Biochemist: The target is a RusA family crossover junction endodeoxyribonuclease from Phenylobacterium sp.: MIILPYPPSVNRNLRTVGGRPILSAPYRAWRTEAEAAIKAQGAQPIAGRYDLTIWATAPDKRRRDLDNLIKPISDALVRAGVVVDDSLMRALSIRWTEKIQPGGRVVLKVEESA

The starting design is an 87-residue minibinder: MEELEMKFNVSRAEFHRLLRRALRAFRRERNDPDSHLTIRFEFDGDDGRMIVIIERAGGLEEDYRRIRRLFRRYGKRPYPIPSRLRP

Folding the sequences together gives this model.
């Protein structure tokens, strides 16, 4: 089980600075924190196909789409060296928890596929 | 609790696009903590099968129609059609 902060909204405020798009500061901060948390929680590398389970606790009562979680979570898992590439995902199971909590959170289970 | 299962012929090149589309179709479940989405992939080389499974108390007919409509724009039709959801 891996606990991560809830990813920021994919509705990013892309600002053009000198004609170049940049990633939002909240996303960059989340990505760094998520990578460190995955490594600190002792996730073991999986070389092959994997199954991913996600339990999401929303940060508030606003409408939110679960598809906003997959790209950030997959990026963090690849960057932390837990999975090779998200094309190796065999199965995805995803749901909301019954609670809402300030800031939200996500809980992951990443397992080598049988 | 009811279950919807939809199967599609897919290519490996379509993986990220179709995964995102299935997840967007699930979005209306956000206030139902017993809702569950499972997506499985089975590839043989560059060709394969995508299986979308949704479990929840109700509203699966809308889920079926939405996923069918979205995937049809990419030339994908589900097989088989669940008997409970046939017109």
């Amino acid at each position: 089980m891996i606990i991560l902060p809830y990813p920021p909204s994919v509705n990013r405020n892309l600002r053009t600075v000198g004609g170049r798009p940049i990633l939002s500061a909240p996303y960059r901060a989340w990505r760094t924190e998520a990578e460190a948390a995955i490594k600190a929680q002792g996730a073991q590398p999986i070389a092959g196909r994997y199954d991913l389970t996600i339990w999401a606790t929303a940060p508030d009562k606003r409408r939110r789409d679960l598809d906003n979680l997959i790209k950030p979570i997959s990026d963090a898992l690849v960057r932390a060296g837990v999975v090779v590439d998200d094309s190796l995902m065999r199965a995805l199971s995803i749901r909301w928890t019954e609670k809402i909590q300030p800031g939200g959170r996500v809980v992951l289970k990443v397992e080598e596929s049988a | 609790m009811e279950e919807l299962e939809m199967k599609f012929n897919v290519s490996r090149a379509e993986f990220h696009r179709l995964l995102r589309r299935a997840l967007r179709a699930f979005r209306r479940e956000r206030n139902d903590p017993d809702s569950h989405l499972t997506i499985r992939f089975e590839f043989d080389g560059d060709d394969g099968r995508m299986i979308v499974i949704i479990e929840r108390a109700g509203g699966l007919e809308e889920d079926y129609r939405r996923i069918r409509r979205l995937f049809r724009r990419y030339g994908k039709r589900p097989y088989p059609i669940p008997s409970r959801l046939r017109p």

Where do they meet?

Structural biologist: The binder's first helix lies against target D67, I70, M89 and L92, its second strand pairs with the target's R90 to I94 stretch, and the intervening loop reaches target R63, R64 and W96. All structures and changes in binding here are predictions, not measurements.

Biochemist: Take R to D at position 20 and R to H at 30. Binder R20 grazes target D67; R30 rests against target R63, R64 and W96.

Structural biologist: The design ranks lower, with no reliable placement, so the start remains the current lead. An aspartate near target D67 may be repelled.

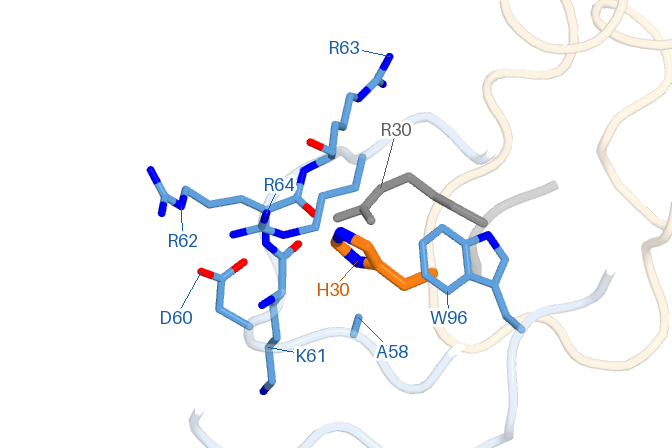
R to H at 30, overlaid on the earlier pose near target R63, R64 and W96, with the old side chain gray, the new orange and target residues blue. Here and below, any dashes link polar atoms that lie close in one sampled model; the text counts only contacts that most of the models share.

Biochemist: What about H to S at 36 and G to E at 45? H36 hydrogen-bonds to target S93 and R95; G45 has no lasting partner.

Structural biologist: This ranks far higher and becomes the current lead. S36 lets go of the target, while E45 forms a salt bridge with target R49, and binder H16 hydrogen-bonds to target S87's backbone. The strand pairing also slides by two residues. The new charge pair plausibly helps, though neither mutation is tested alone.

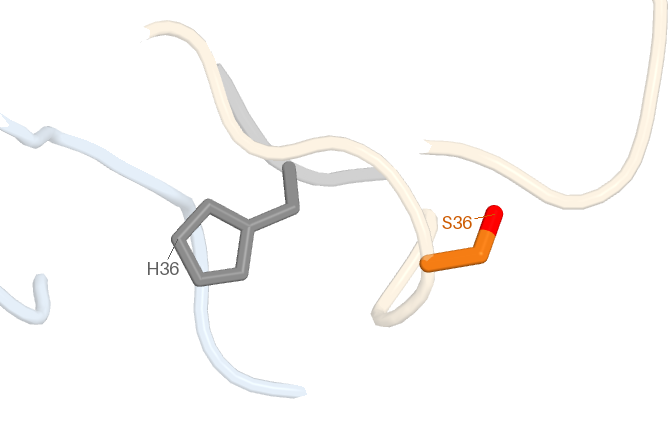
H to S at 36, with the old binder overlaid on the new pose and no target residue close enough to draw.

Biochemist: On that lead, R to F at 12 and E to S at 42? R12 sits against the like-charged target R49, and E42 against target A91.

Structural biologist: The pair is computed to be strongly unfavorable. No dependable complex emerges, so contacts cannot explain why.

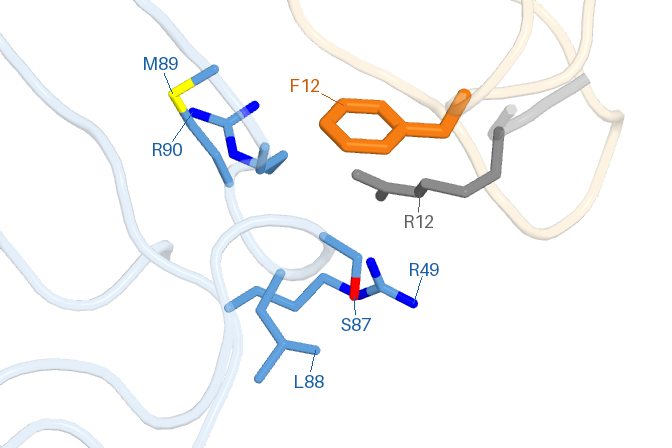
R to F at 12, overlaid on the earlier pose near target R49, M89 and R90.

Biochemist: L to Y at 23, with E to D at 29? L23 nestles against target D67, I70 and I94; E29 brushes target W96.

Structural biologist: It ranks far lower. Y23 hydrogen-bonds to target L92's backbone but leaves I70, D29 loses touch, and the binder moves, separating H16 from target S87. Tyrosine may fit leucine's space poorly.

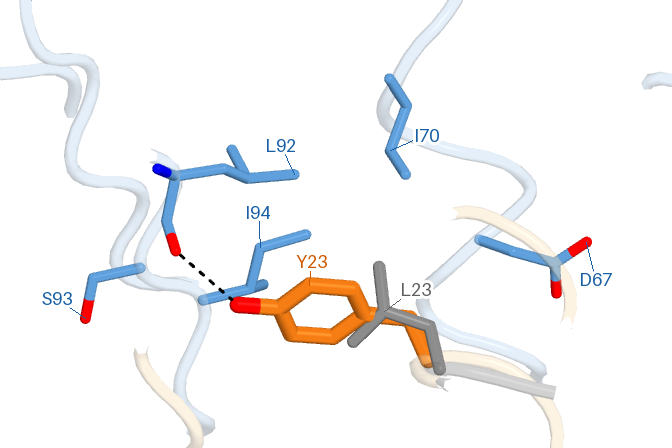
L to Y at 23, beside target D67, I70, L92 and I94.

Biochemist: Suppose L goes to K at 23, and H to W at 16, where histidine touches target S87 and M89.

Structural biologist: That is computed to be very unfavorable. The binder repositions, with W16 against target I70, M89 and L92, and K23 forming salt bridges with target D65 and D67. These apparently cannot replace leucine's nonpolar contacts and histidine's hydrogen bond.

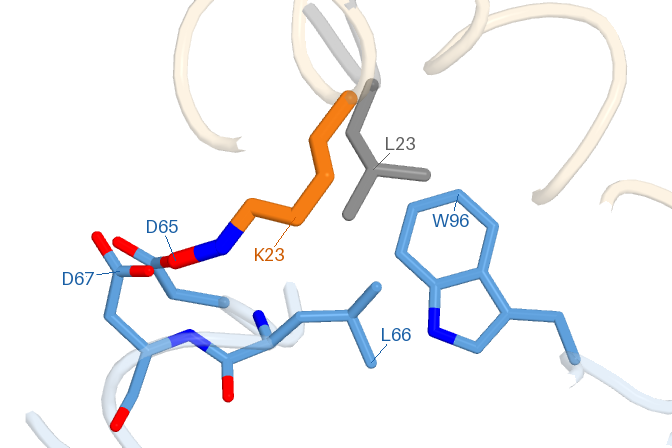
L to K at 23, with the old binder overlaid on the new pose, near target D65, D67 and W96.

Biochemist: R to P at 30 and D to E at 44? R30 now has a salt bridge to target D65 and a hydrogen bond to target R64's backbone; D44 has no regular partner.

Structural biologist: The design falls far lower in rank. In an altered pose, P30 meets target A58 and W96, and E44 stays unengaged. Proline can make neither of arginine's polar links, a likely cost.

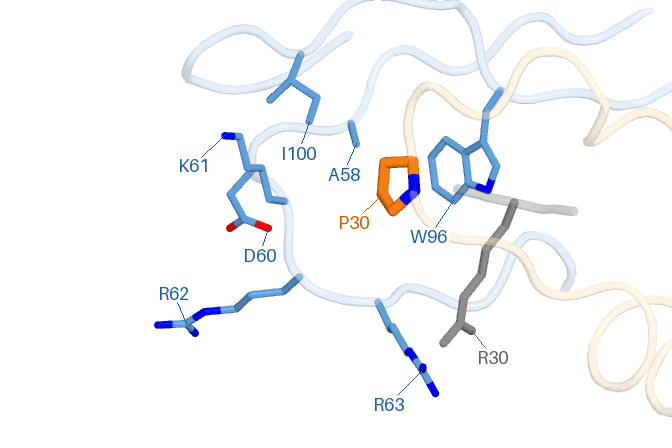
R to P at 30, with the old binder overlaid on the new pose, near target A58 and W96.

Biochemist: And R to P at 30 with R to Q at 20? R20 lies against target I70 and forms a salt bridge with target D67.

Structural biologist: This also ranks far lower, and its placement is uncertain. Removing both positive charges probably weakens the predicted hold on target D65 and D67.

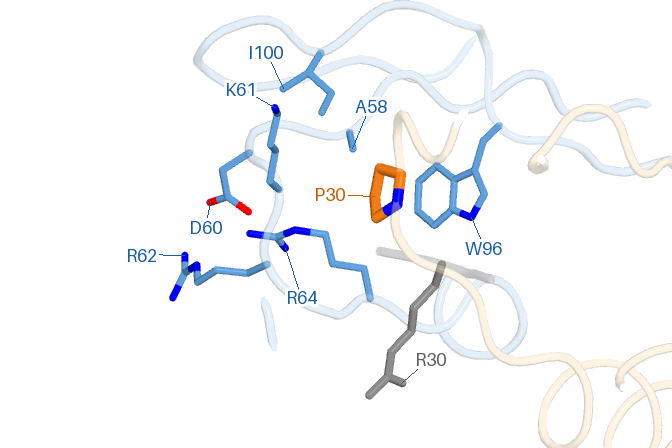
R to P at 30, overlaid on the earlier pose near target K61, R64 and W96.

Biochemist: L to I at 23, with R to F at 40? L23 touches target D67, I70 and I94, and R40 target S93.

Structural biologist: The computed effect is strongly unfavorable, without a trustworthy pose. Isoleucine branches near the backbone and may suit this helix less well, but F40 could equally be responsible.

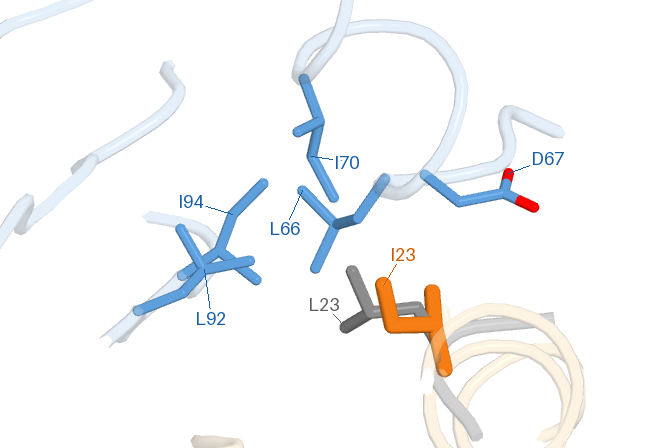
L to I at 23, among target L66, D67, I70 and I94.

Biochemist: E to I at 5 and N to P at 31? E5 lies off the interface; N31 touches target R63.

Structural biologist: Together they rank far lower. The binder finds no convincing position, leaving the cause unclear.

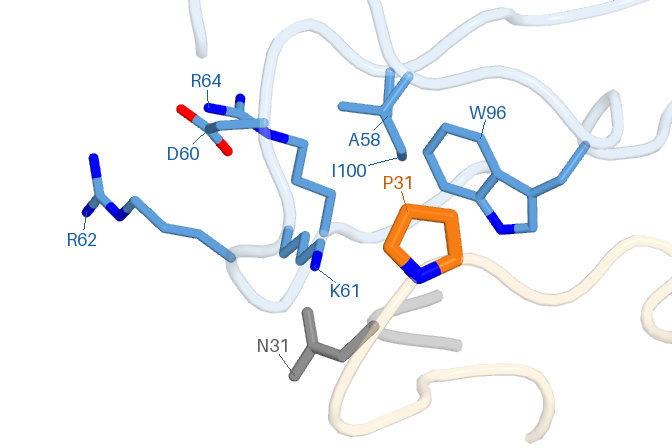
N to P at 31, near target A58, K61 and W96.

Biochemist: How do F to L at 15 and R to T at 27 fare? F15 leans on target R90; R27 skims target R64 and D65.

Structural biologist: They are computed to be highly unfavorable, with no credible docking. Perhaps leucine covers less of target R90 than the aromatic ring does.

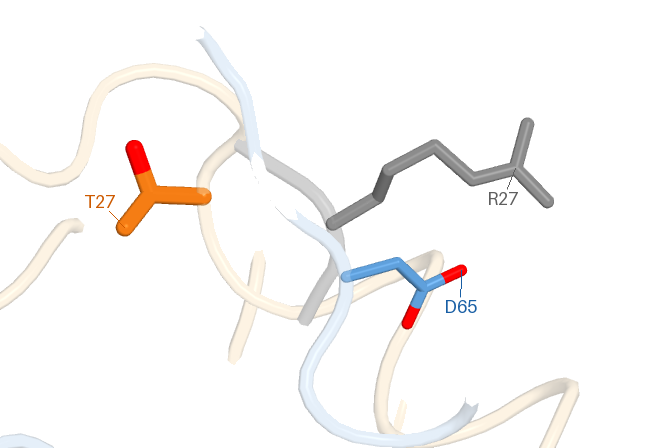
R to T at 27, overlaid on the earlier pose near target D65.

Biochemist: N to D at 31 and R to Y at 40, replacing the residues against target R63 and S93, respectively?

Structural biologist: Far lower in rank, with the complex unresolved. An acid might seem suited to that basic target loop, but no contacts are available to judge it.

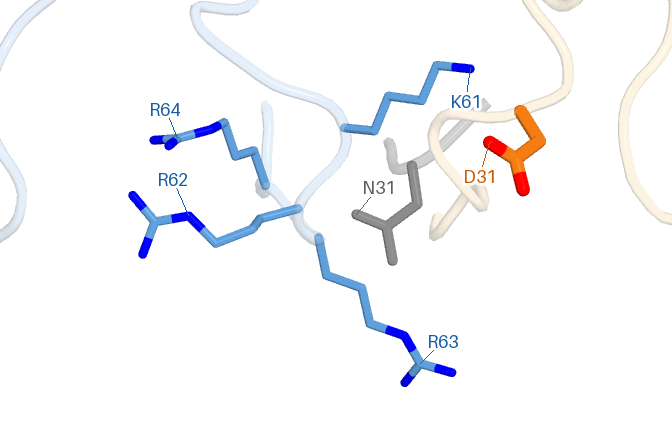
N to D at 31, overlaid on the earlier pose near target K61, R62, R63 and R64.

Biochemist: L to F at 19 and R to Y at 20? L19 touches target L92, while R20 pairs with target D67.

Structural biologist: The combination is computed to be strongly unfavorable. F19 adds target M89, but Y20 keeps only target I70, and the displaced binder loses R30's contacts with target R64 and D65. Extra aromatic surface seems poor compensation for the salt bridge.

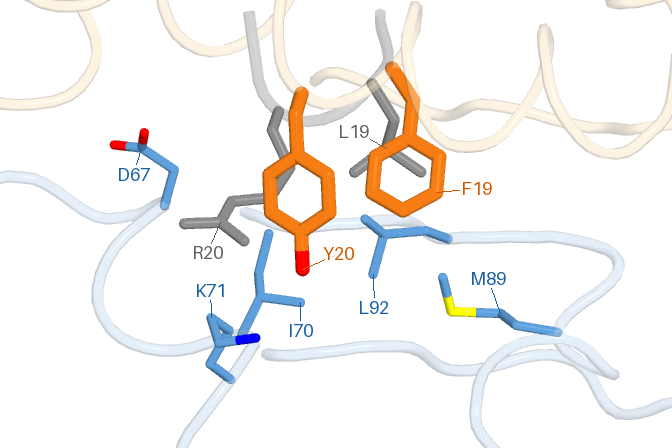
L to F at 19 and R to Y at 20, near target D67, I70, M89 and L92.

Biochemist: R to E at 40 and F to L at 41? R40 meets target S93; F41 contacts target L92 and shares backbone hydrogen bonding with it.

Structural biologist: This ranks far lower and cannot be placed reliably. Both side chains belong to the pairing strand, which they may unsettle.

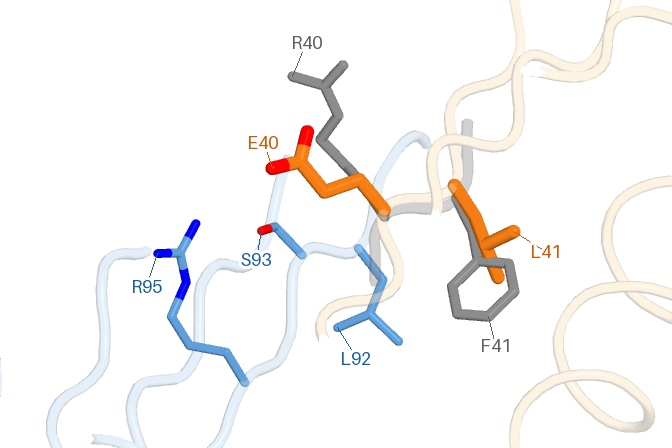
R to E at 40 and F to L at 41, beside target L92, S93 and R95.

Biochemist: R to A at 12, with I to F at 39? R12 neighbors target R49; I39 pairs with target I94 through the backbone.

Structural biologist: It ranks lower. A12 touches nothing steadily and F39 keeps the pairing, but binder L23 loses target I70, and binder R30 loses target R64. The larger ring may disturb nearby packing.

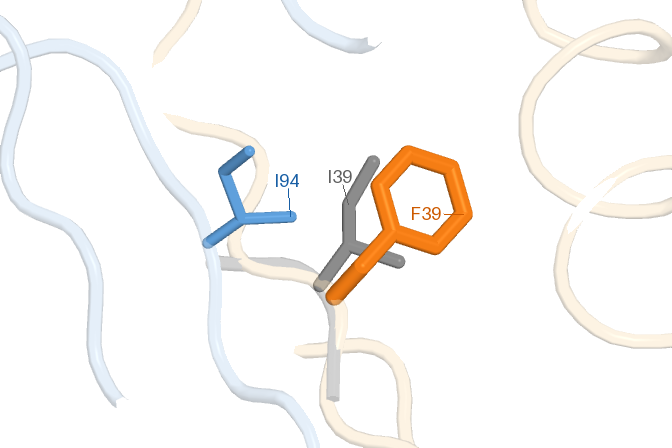
I to F at 39, next to target I94.

Biochemist: F to S at 15 and F to I at 41, whose rings rest on target R90 and L92, respectively?

Structural biologist: The change is computed to be very unfavorable. S15 disengages, and I41 retains only the backbone bond to target L92. That suggests strand pairing needs side-chain packing too.

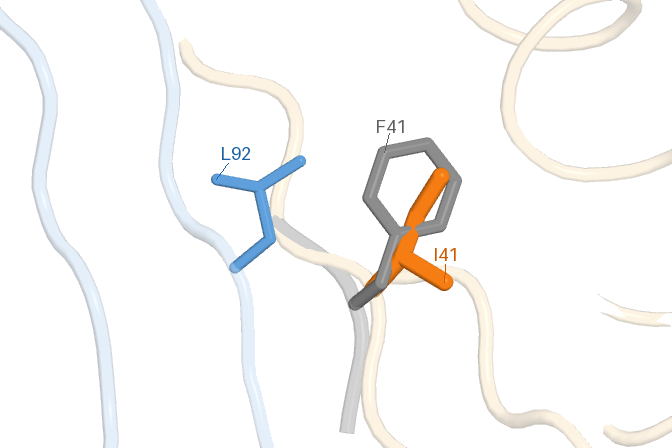
F to I at 41, next to target L92.

Biochemist: R to A at 12, beside target R49, now with S to P at 36, where serine has no steady partner?

Structural biologist: This ranks higher, and both mutations enter the current lead. A12 makes no lasting contact, P36 grazes target R95, and binder E45 adds a salt bridge to target R90, although binder R30 releases target R64 and D65. Relieving repulsion from R49 may help, but A12 ranks lower when paired with F39, so its companion matters.

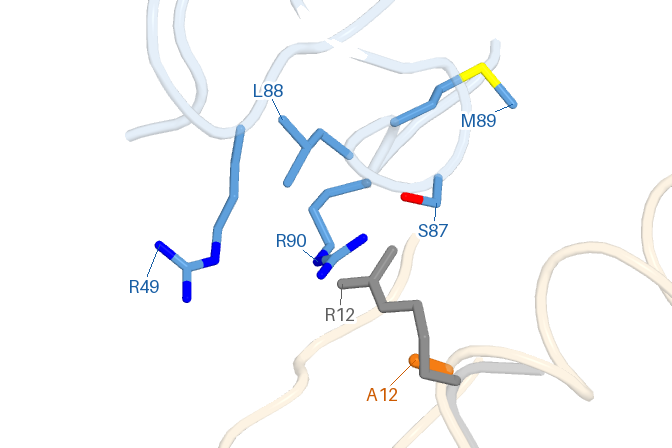
R to A at 12, near target R49, M89 and R90.

Biochemist: From there, N to P at 31 and T to S at 38? N31 now touches target W96, and T38 target R95.

Structural biologist: The pair is computed to be favorable, giving a new current lead. P31 settles against target A58, K61 and W96, while S38 stays on target R95. Binder E29 and R30 gain hydrogen bonds to the backbone of target R64 and K61, respectively. Proline may shape this loop usefully, though its earlier showing with I5 suggests a dependence on context.

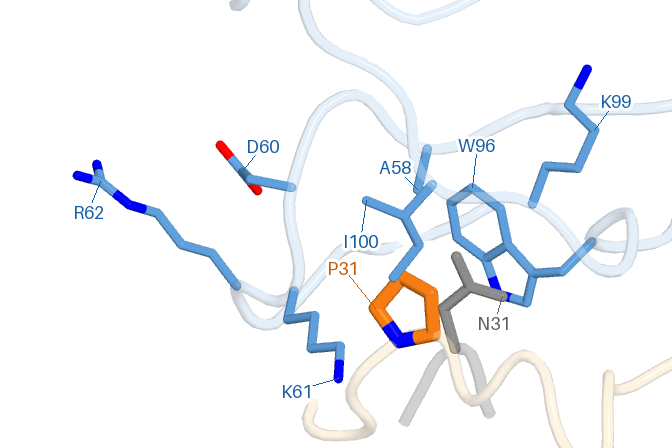
N to P at 31, against target A58, K61 and W96.

Biochemist: H to L at 16, and S back to T at 38? H16 hydrogen-bonds to the backbone of target S87 and M89; S38 touches target R95.

Structural biologist: The design ranks lower. T38 keeps its contact, L16 touches only target D86, and binder R20 switches from target D67 to D86. Leucine's side chain cannot hydrogen-bond, which may loosen the helix's position.

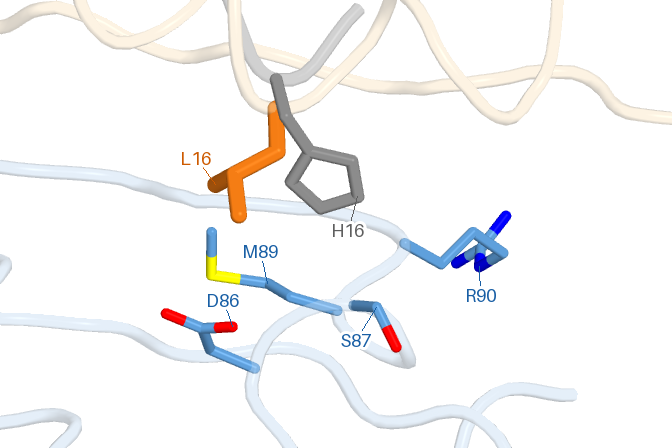
H to L at 16, near target D86, S87 and M89.

Biochemist: R to E at 20 and S to P at 38? R20 contacts target D67 and I70, and S38 target R95.

Structural biologist: It ranks far lower, lacking a dependable pose. Glutamate would probably repel target D67, and proline could distort the strand.

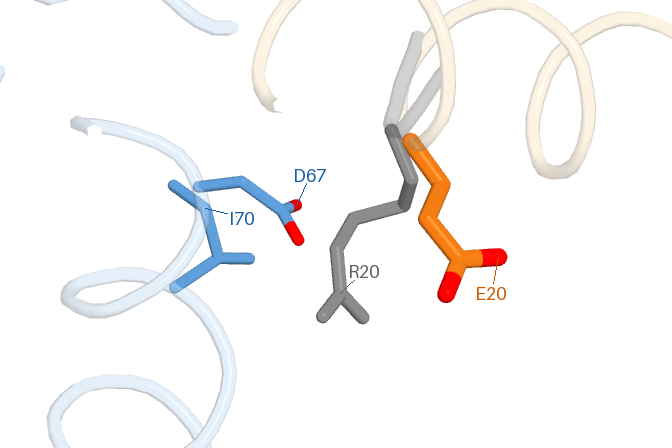
R to E at 20, overlaid on the earlier pose near target D67 and I70.

Biochemist: Which design is best overall?

Structural biologist: The current lead, carrying A12, P31, P36, S38 and E45. It ranks far higher than the start, with a confidently predicted interface: MEELEMKFNVSAAEFHRLLRRALRAFRRERPDPDSPLSIRFEFDEDDGRMIVIIERAGGLEEDYRRIRRLFRRYGKRPYPIPSRLRP

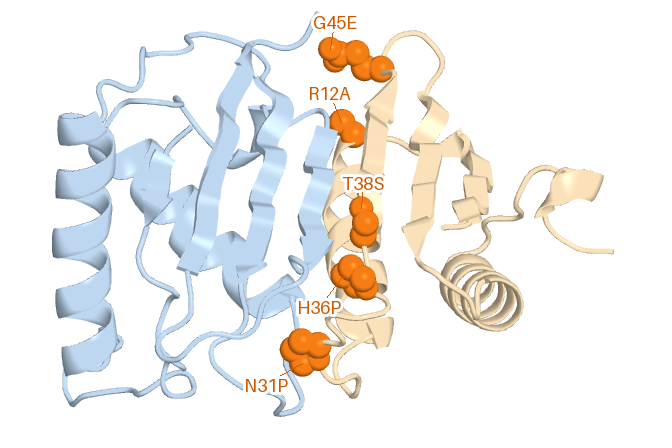
The final complex, with the target pale blue, the binder pale orange and side chains differing from the start as orange spheres.

Biochemist: What does this target want from a binder?

Structural biologist: The predictions favor a strand whose backbone, at binder positions 37, 39, 41 and 43, pairs with target W96, I94, L92 and R90, with phenylalanine at 41 covering L92. On the helix they favor an aromatic at 15 against target R90, a hydrogen-bonding histidine at 16, and leucines at 19 and 23 for the target's nonpolar patch of L66, I70, L92 and I94.

Charges are best complementary: arginine at binder position 20 for target D67, glutamate at 45 for target R49 and R90, and a small neutral residue at 12. Prolines at 31 and 36 suit the final loop beside target W96.

Because mutations come in pairs, individual blame is uncertain, but the predictions argue against replacing binder R20, L23 or R40, shrinking F15 or F41, or putting proline at 30 or 38.